Side-chain changes in a minibinder against a bacterial PIN domain protein

The starting design was a 76-residue minibinder that lay against its target, a bacterial PIN domain-containing protein, through its second helix, a long loop and its third helix.

Target sequence: MVEEVSYVLDSFALIGYLENEPFAQEIETILYQAKDGVLRLYLHVLHLGEVYYITLREKGRDLADLSYSRIKRFPIKFVEHINEDLLLSAATIKANYPVSYADSFAAALAKMNNAALLTGDPDFRKLEKDGVLKIAWLT

Starting design: MEVDLRDLRDRENRAIYRALLRALAAESGDEDRVFGALLFIDVDEDDPDYEKLKKYIEENPVAREAMAELQRRIAR

Here is the predicted structure of the unmutated complex.
């Protein structure tokens, strides 16, 4: 059976898109693919909150509110809850790897959805190496 | 120049705009290049953020100059 392609986004990916990093075009292509139904994108609201607070700190409230409003219209499935499976999967990753707790939730969400984590954050390299999750590296 | 967000509905125009933003921000040392990408997807007059996006571009010198250069390239 051919599985549908799915990605989990983290705050690294979204902030880089908003800040027009060189990989922003790659993210936009993936967003259009999701809009067209070719693949599925997930984002936990924890990482949406990270995007908001970083943008608020660095760019001020008007741009943080605007970026939040725009991201909410993106073709992304927003995961709004932490069920027991997600909580314990993330906690297990945090216990075994030197990643932030927020990063452990991104990894756990990707693992649970049989999705690749779309990121350029090198903190995830050991997780990929150990086979914990698949990563689609932003270049 | 009058900012027309409909020029950015075209994917190729948005790619050019992003590249112009990066180049102009680098020339000026201005880190405001960041929100060209906020123009993603279906930027039309009924988007509740349409006027905010337009205002951002009009009031940001790097974004405004990038749009002016894009419009010059479209006119060629």
């Amino acid at each position: 059976m051919v599985e549908e392609v799915s990605y989990v986004l983290d705050s690294f990916a979204l902030i880089g898109y908003l800040e027009n990093e060189p990989f922003a075009q790659e993210i936009e292509t993936i967003l259009y693919q999701a809009k067209d139904g070719v693949l599925r994108l997930y984002l936990h609201v924890l990482h949406l909150g990270e995007v908001y607070y970083i943008t608020l700190r660095e760019k001020g409230r008007d741009l943080a509110d605007l970026s939040y409003s725009r991201i909410k219209r993106f073709p992304i499935k927003f995961v709004e809850h932490i069920n027991e499976d997600l909580l314990l999967s993330a906690a297990t990753i945090k216990a075994n790897y030197p990643v932030s707790y927020a990063d452990s939730f991104a990894a756990a969400l990707a693992k649970m959805n049989n999705a690749a984590l779309l990121t350029g954050d090198p903190d995830f390299r050991k997780l990929e190496k150990d086979g914990v999750l698949k990563i689609a590296w932003l270049t | 120049m009058e900012v027309d967000l409909r020029d950015l509905r075209d994917r190729e125009n948005r790619a050019i705009y992003r590249a112009l933003l990066r180049a102009l921000a680098a020339e000026s040392g201005d880190e405001d290049r960041v929100f060209g990408a906020l123009l993603f997807i279906d930027v039309d007059e009924d988007d509740p953020d349409y006027e905010k996006l337009k205002k951002y571009i009009e009031e940001n010198p790097v974004a405004r100059e990038a749009m002016a250069e894009l419009q010059r390239r479209i006119a060629r």

Arginines on the second helix met target N20, E28 and Y32. The loop set F35, L38 and F40 against largely nonpolar patches, while the third helix covered target L63, L66 and R70. All structures and binding effects described here were computed, and none was measured. Each mutant was built on the best design so far and compared with it. Residues belong to the binder unless marked as the target's.

The first mutant combined R14K and D47N. R14 had formed a salt bridge with target E28 and a hydrogen bond with target Y32, while D47 paired with target R70 and R73. The changes were predicted to diminish binding sharply, and no reliable bound arrangement emerged. Lysine keeps the charge but lacks arginine's broad hydrogen-bonding tip, and asparagine is neutral, so either site could have suffered.

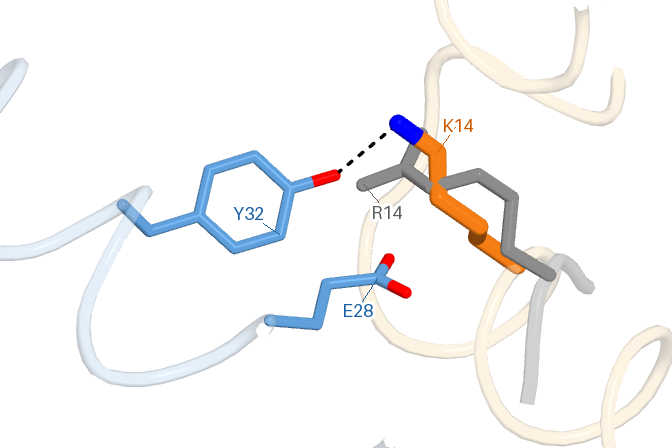
R14K beside target E28 and Y32, with the old side chain gray, the new one orange and target residues blue. The close-ups each come from a single predicted structure, whose polar contacts are dashed; the discussion ignores those that don't recur across predictions.

A37F and I41L altered the loop, where A37 touched target Y17 and the backbone of I41 bonded to target R70. Predicted binding was essentially unchanged. F37 met target L18 instead, and L41 lay against target K35, R73 and F74, apparently exchanging old contacts for others of similar worth.

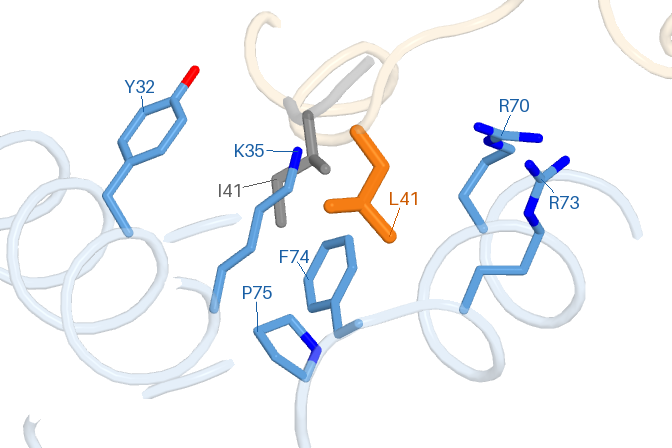
I41L with target K35, R70, R73 and F74.

Next came R33I and F35R. R33 only grazed target E19 and E21, whereas F35 nestled among target L18, T55, K59 and L63. This pair was predicted to leave binding about the same. I33 touched target E19 and N20. R35 kept most of the ring's neighbors, adding a salt bridge to target E19 and a hydrogen bond to target T55. Arginine's long hydrocarbon stem may have stood in for the ring.

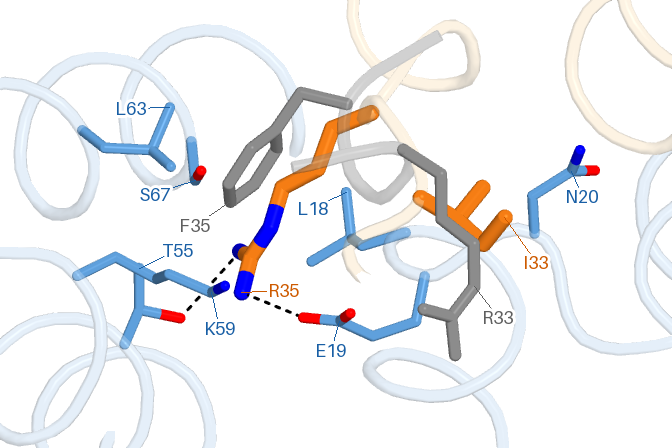
F35R and R33I with target L18, E19, N20, T55 and L63.

A25G and I41G replaced a second-helix alanine with no lasting target contact and the isoleucine whose backbone bonded to target R70. Binding was predicted to diminish greatly, and the mutant could not be placed on the target with confidence. Glycine tends to destabilize helices, so A25G may have loosened the fold, although the two effects could not be separated.

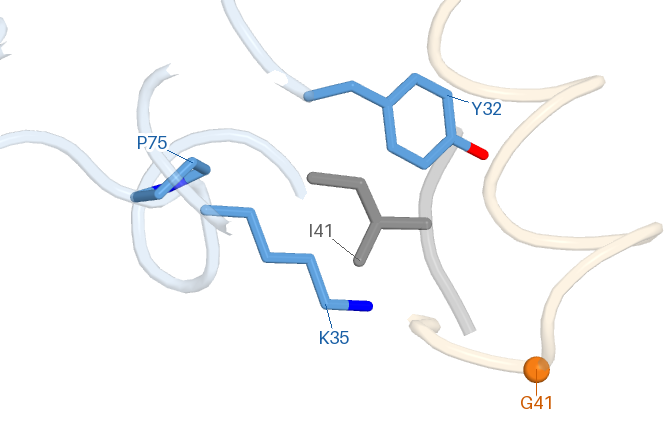
I41G laid onto the earlier design's pose, near target Y32, K35 and P75.

A37G and D42L removed the methyl group touching target Y17 and the carboxylate paired with target K35. The prediction showed little difference in binding. G37 made no persistent contact, and L42 leaned against target K35, suggesting that this salt bridge was dispensable.

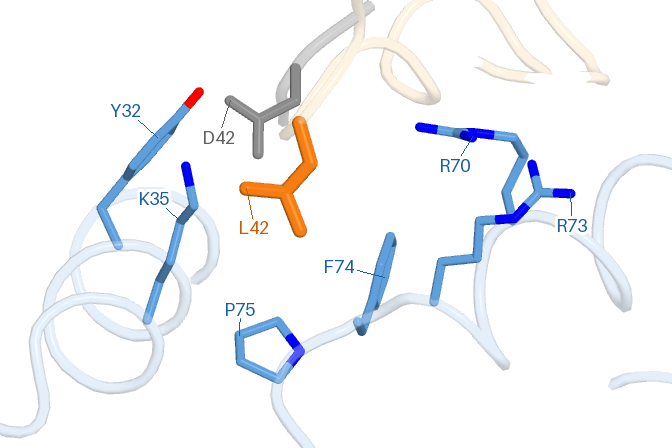
D42L with target Y32, K35 and R70.

In the R22N and L38E mutant, the original arginine had bonded to the backbone of target N20, and the leucine had rested against target L66, S67 and R70, with a backbone hydrogen bond to the last. The changes were predicted to diminish binding. N22 still bonded to target N20, but E38 left the leucine's site for target Y17. A carboxylate was probably a poor substitute for nonpolar bulk there.

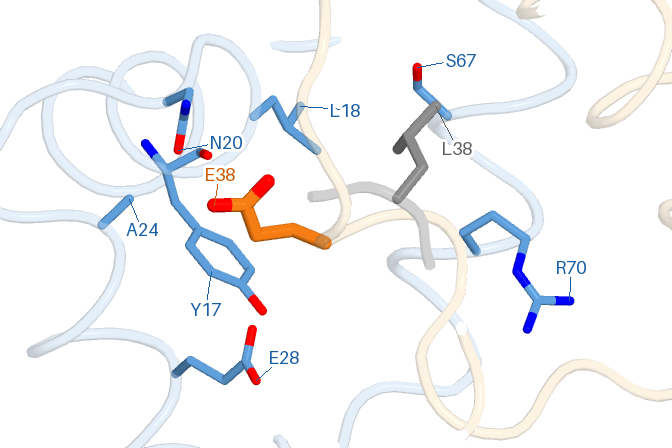
L38E with target Y17, L18, S67 and R70.

R33K was then paired with A37G, changing the arginine that brushed target E19 and E21 and the alanine beside target Y17. Together they were predicted to boost binding, and both were carried forward. K33 lay against target E19 and formed a salt bridge with target E21, while G37 only skimmed the surface. Lysine plausibly suited this acidic pair, but glycine's flexibility may also have helped, even though it had brought no gain alongside D42L.

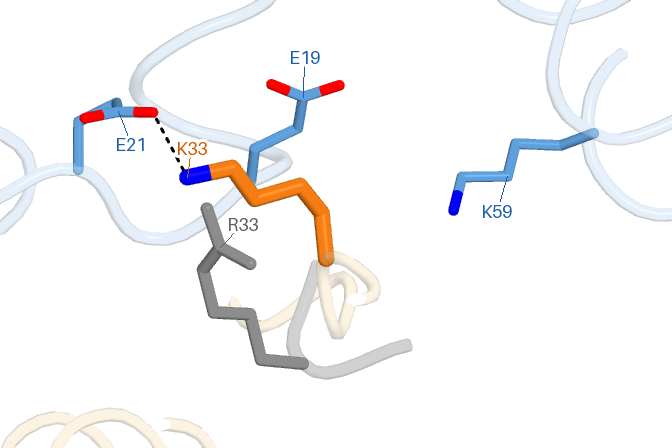
R33K with target E19, E21 and K59.

F35H and L38Y followed. F35 now touched target L18, E19, T55, K59 and L63, while L38 met target S67 and bonded through its backbone to target R70. Diminished binding was predicted. H35 kept only target K59 and a hydrogen bond to the backbone of target L18, and Y38 shifted toward target L18 and L63. The smaller, more polar histidine probably covered its patch poorly, and tyrosine may have been too bulky for the leucine's place.

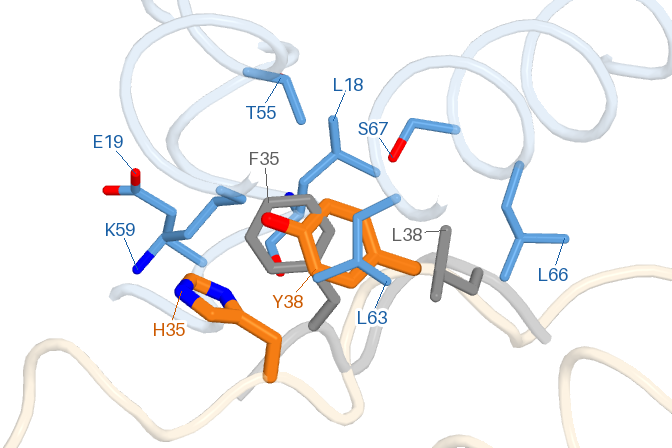
F35H and L38Y with target L18, K59, L63 and S67.

D32N and D47Y neutralized two aspartates, the first paired with target K59 and the second with target R70 and R73. The mutant was predicted to diminish binding. N32 lost its partner, Y47 touched both arginines and hydrogen-bonded to one, and D49 lost a salt bridge to target R70. These basic residues seemed to prefer a countercharge to neutral contact.

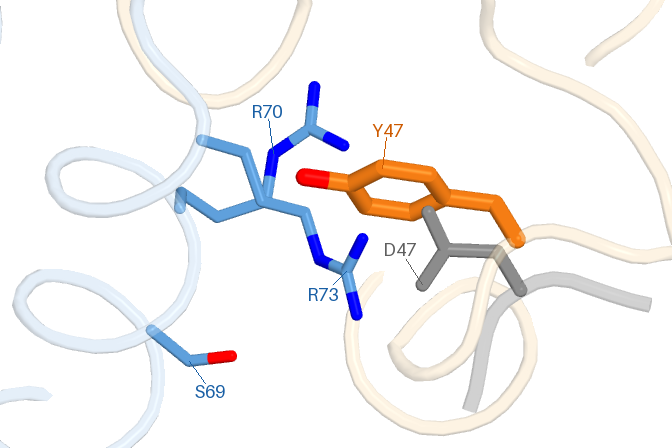
D47Y with target S69, R70 and R73.

R11D and L53Y affected opposite edges of the interface. R11 had lain against target Y32 and paired with target D36, and L53 had touched target L66 and R70. Here the changes were predicted to diminish binding. D11 made no lasting contact, Y53 kept only target L66, and K33 lost its acidic partners. Reversing a charge near target D36 was one likely cost, and the larger ring at position 53 may have been another.

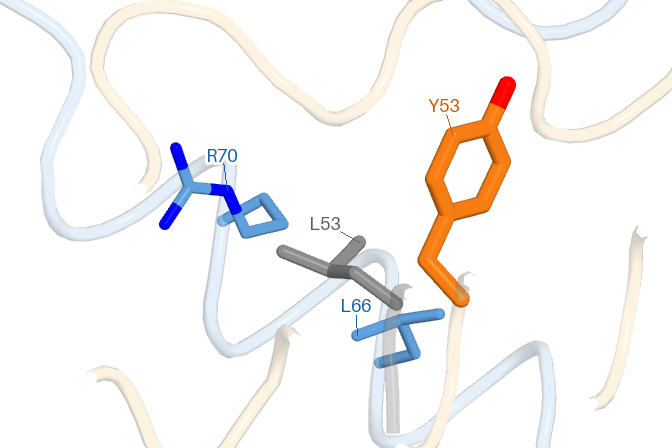
L53Y with target L66 and R70.

R14E and D49S replaced the arginine engaging target E28 and Y32 and the aspartate engaging target L66, S69 and R70. Predicted binding diminished. E14 still bonded to target Y32 but brought a negative charge close to target E28, and S49 offered target R70 only a hydrogen bond. Repulsion and the lost salt bridges probably contributed.

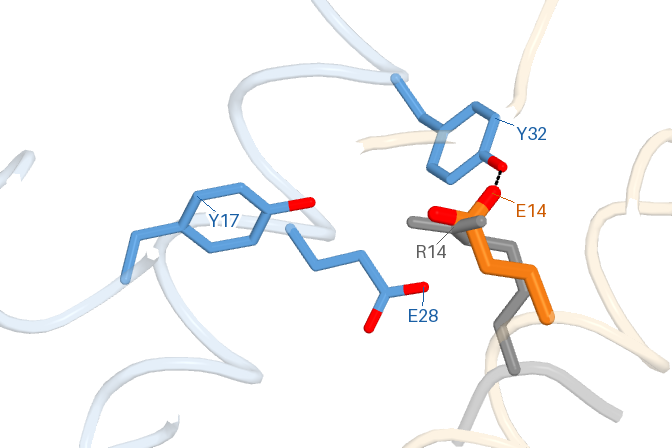
R14E with target Y17, E28 and Y32.

D32Q and F40R changed the partner of target K59 and the ring seated among target E28, L31, Y32, F74 and P75. The pair was predicted to diminish binding. Q32 scarcely reached the lysine. R40 turned away from target L31, F74 and P75 and paired with target E28, which lost its salt bridge to R18. The new bridge thus seemed merely to replace an existing one, while a hydrophobic pocket was vacated.

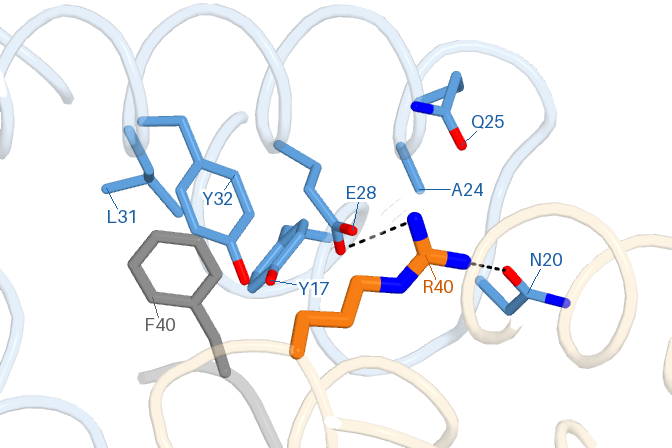
F40R with target Y17, N20, E28, L31 and Y32.

D7L and G36A involved a first-helix residue with no sustained target contact and a glycine whose backbone bonded to that of target L18. This mutant was predicted to boost binding and became the best design so far. A36 kept the backbone bond and added contact with target N20, and L38 regained target L66, although R11 lost target D36. The methyl group may have filled a small gap, but L7, still making no contact, could have helped through the fold.

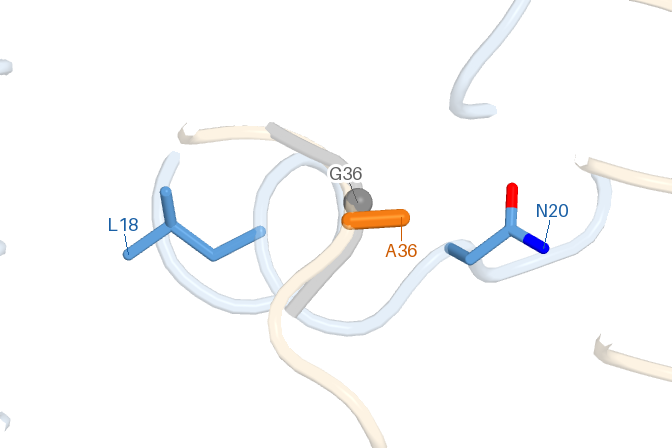
G36A with target L18 and N20.

L21M and A36M came next. L21 was only marginally in reach of target N20, while A36 touched that residue and bonded to the backbone of target L18. The changes were predicted to diminish binding severely. M21 remained marginal, M36 hardly met either partner, and G37 lost its own backbone bond to target L18. Methionine at position 36 had probably pushed this stretch of loop away.

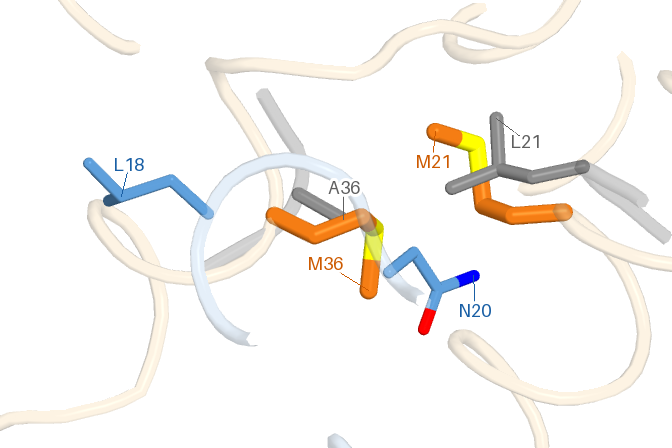
A36M and L21M with target L18 and N20.

A36L and L53Q changed the same alanine and the leucine lying against target L66 and R70. They were predicted to diminish binding. L36 preserved the alanine's contacts, but the bond between G37 and target L18 disappeared again, consistent with crowding. Q53 hydrogen-bonded to target R70 but gave up target L66, so lost nonpolar contact may have shared the blame.

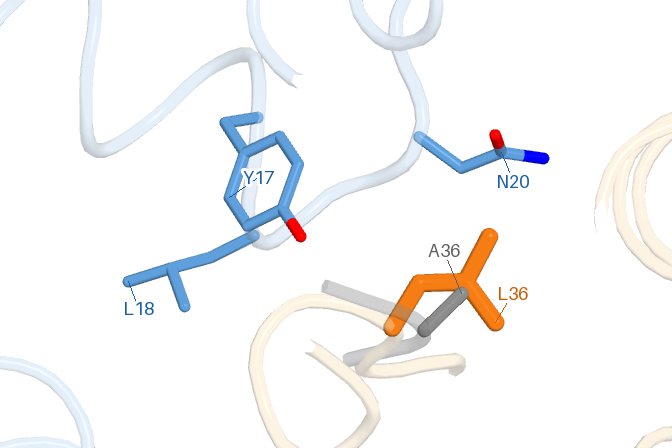
A36L with target Y17, L18 and N20.

D49L and L53V altered two third-helix residues touching target L66 and R70, with D49 also bonding to target S69 and pairing with the arginine. Binding was predicted to diminish. L49 lay against target S69, R70 and R73 without polar bonds, V53 only just reached target L66, and D47 lost its bridge to target R70. The site apparently wanted both the acid and leucine's reach at position 53.

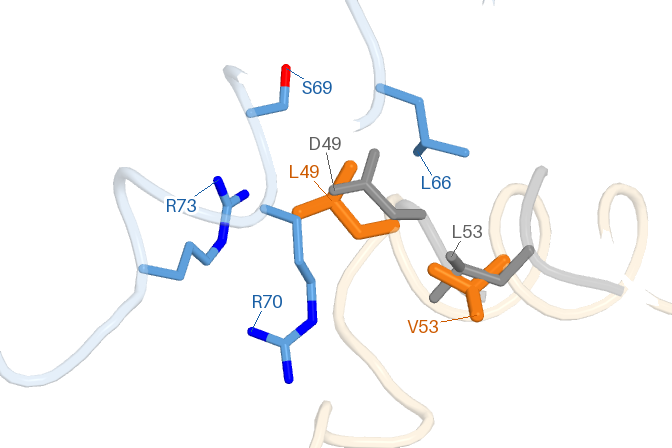
D49L and L53V with target L66, S69, R70 and R73.

L39F and I41G changed a leucine with no stable target contact and an isoleucine that touched target F74 and bonded through its backbone to target R70. The combination was predicted to boost binding, and both changes were kept. Neither new residue held a contact, and a new one between R22 and target N20 offered little explanation. The loop's shape may have shifted favorably. Since I41G was tolerated here, A25G became the likelier cause of the earlier large loss.

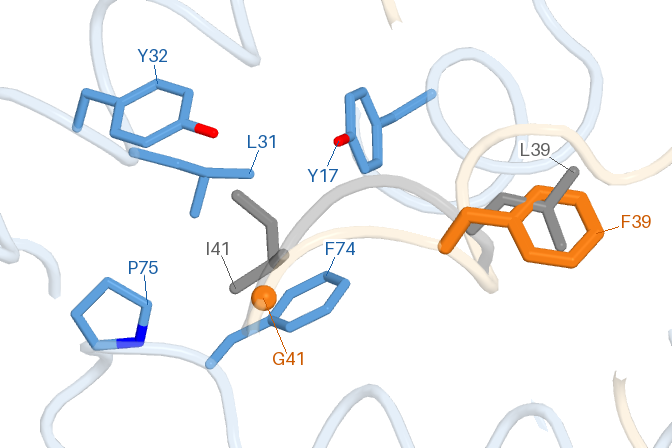
I41G and L39F with target Y17, L31, Y32, F74 and P75.

V34L and G37L enlarged a valine that skirted target L18, E19 and N20 and the glycine bonded to the backbone of target L18. The mutant was predicted to diminish binding greatly. Both leucines made only slight contact, the backbone bond was gone, and A36 and L38 lost interactions too. Phenylalanine had been tolerated at position 37 in the starting design, so any need for glycine probably depended on how the altered loop now sat.

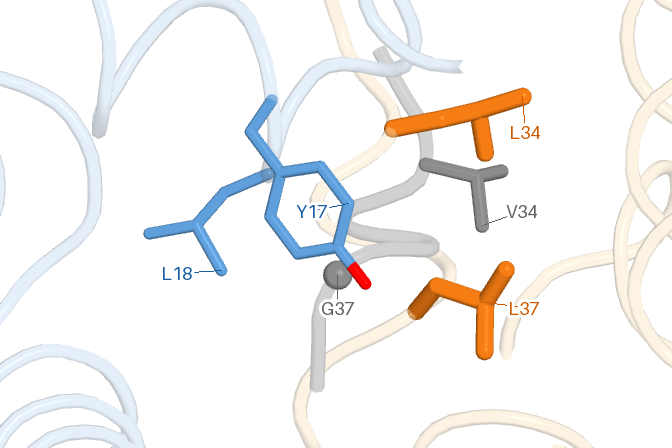
G37L and V34L with target Y17 and L18.

D30T and F35P replaced an aspartate with no regular target partner and the ring touching target L18, E19, T55, K59 and L63. These changes were predicted to diminish binding. T30 also found no partner, and P35 retained only target L63. Proline was probably too short to cover the patch and may have constrained the loop.

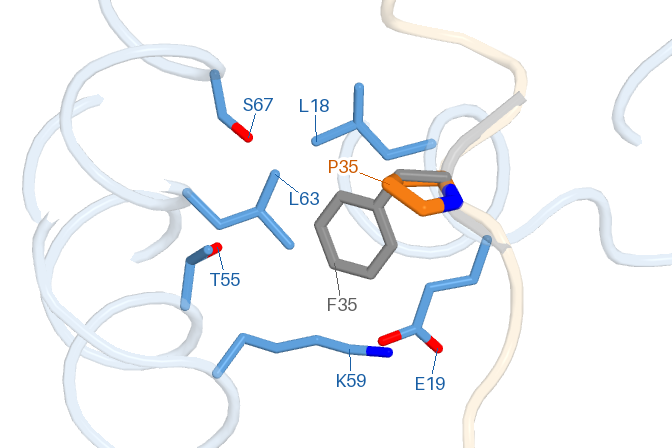
F35P with target L18, E19, T55, K59 and L63.

The best design overall carried D7L, R33K, G36A, A37G, L39F and I41G. It had a confidently modelled interface and was predicted to bind far better than the starting design.

Final design: MEVDLRLLRDRENRAIYRALLRALAAESGDEDKVFAGLFFGDVDEDDPDYEKLKKYIEENPVAREAMAELQRRIAR

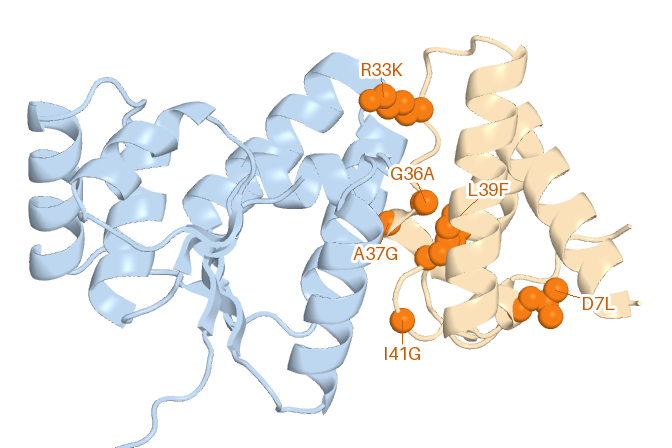
The final complex, with the target pale blue, the binder pale orange and side chains that differ from the start as orange spheres.

Because every change came with a partner, preferences at single positions remained inferences. The predictions favored a nonpolar center: F40 among target L31, Y32, F74 and P75, leucines 38 and 53 against target L66 and R70, and a large side chain at position 35 covering target L18, T55 and L63, where phenylalanine was retained and arginine tolerated. Around it they favored complementary charges, with R14 and R18 facing target E28, K33 facing target E21, D32 facing target K59, and D47 and D49 facing target R73 and R70. Small residues at positions 36 and 37 suited close backbone bonding to target L18. The predictions argued against crowding that stretch once it was seated, neutralizing or reversing those charges, putting charge at position 38 or 40, and, more tentatively, introducing glycine into the second helix.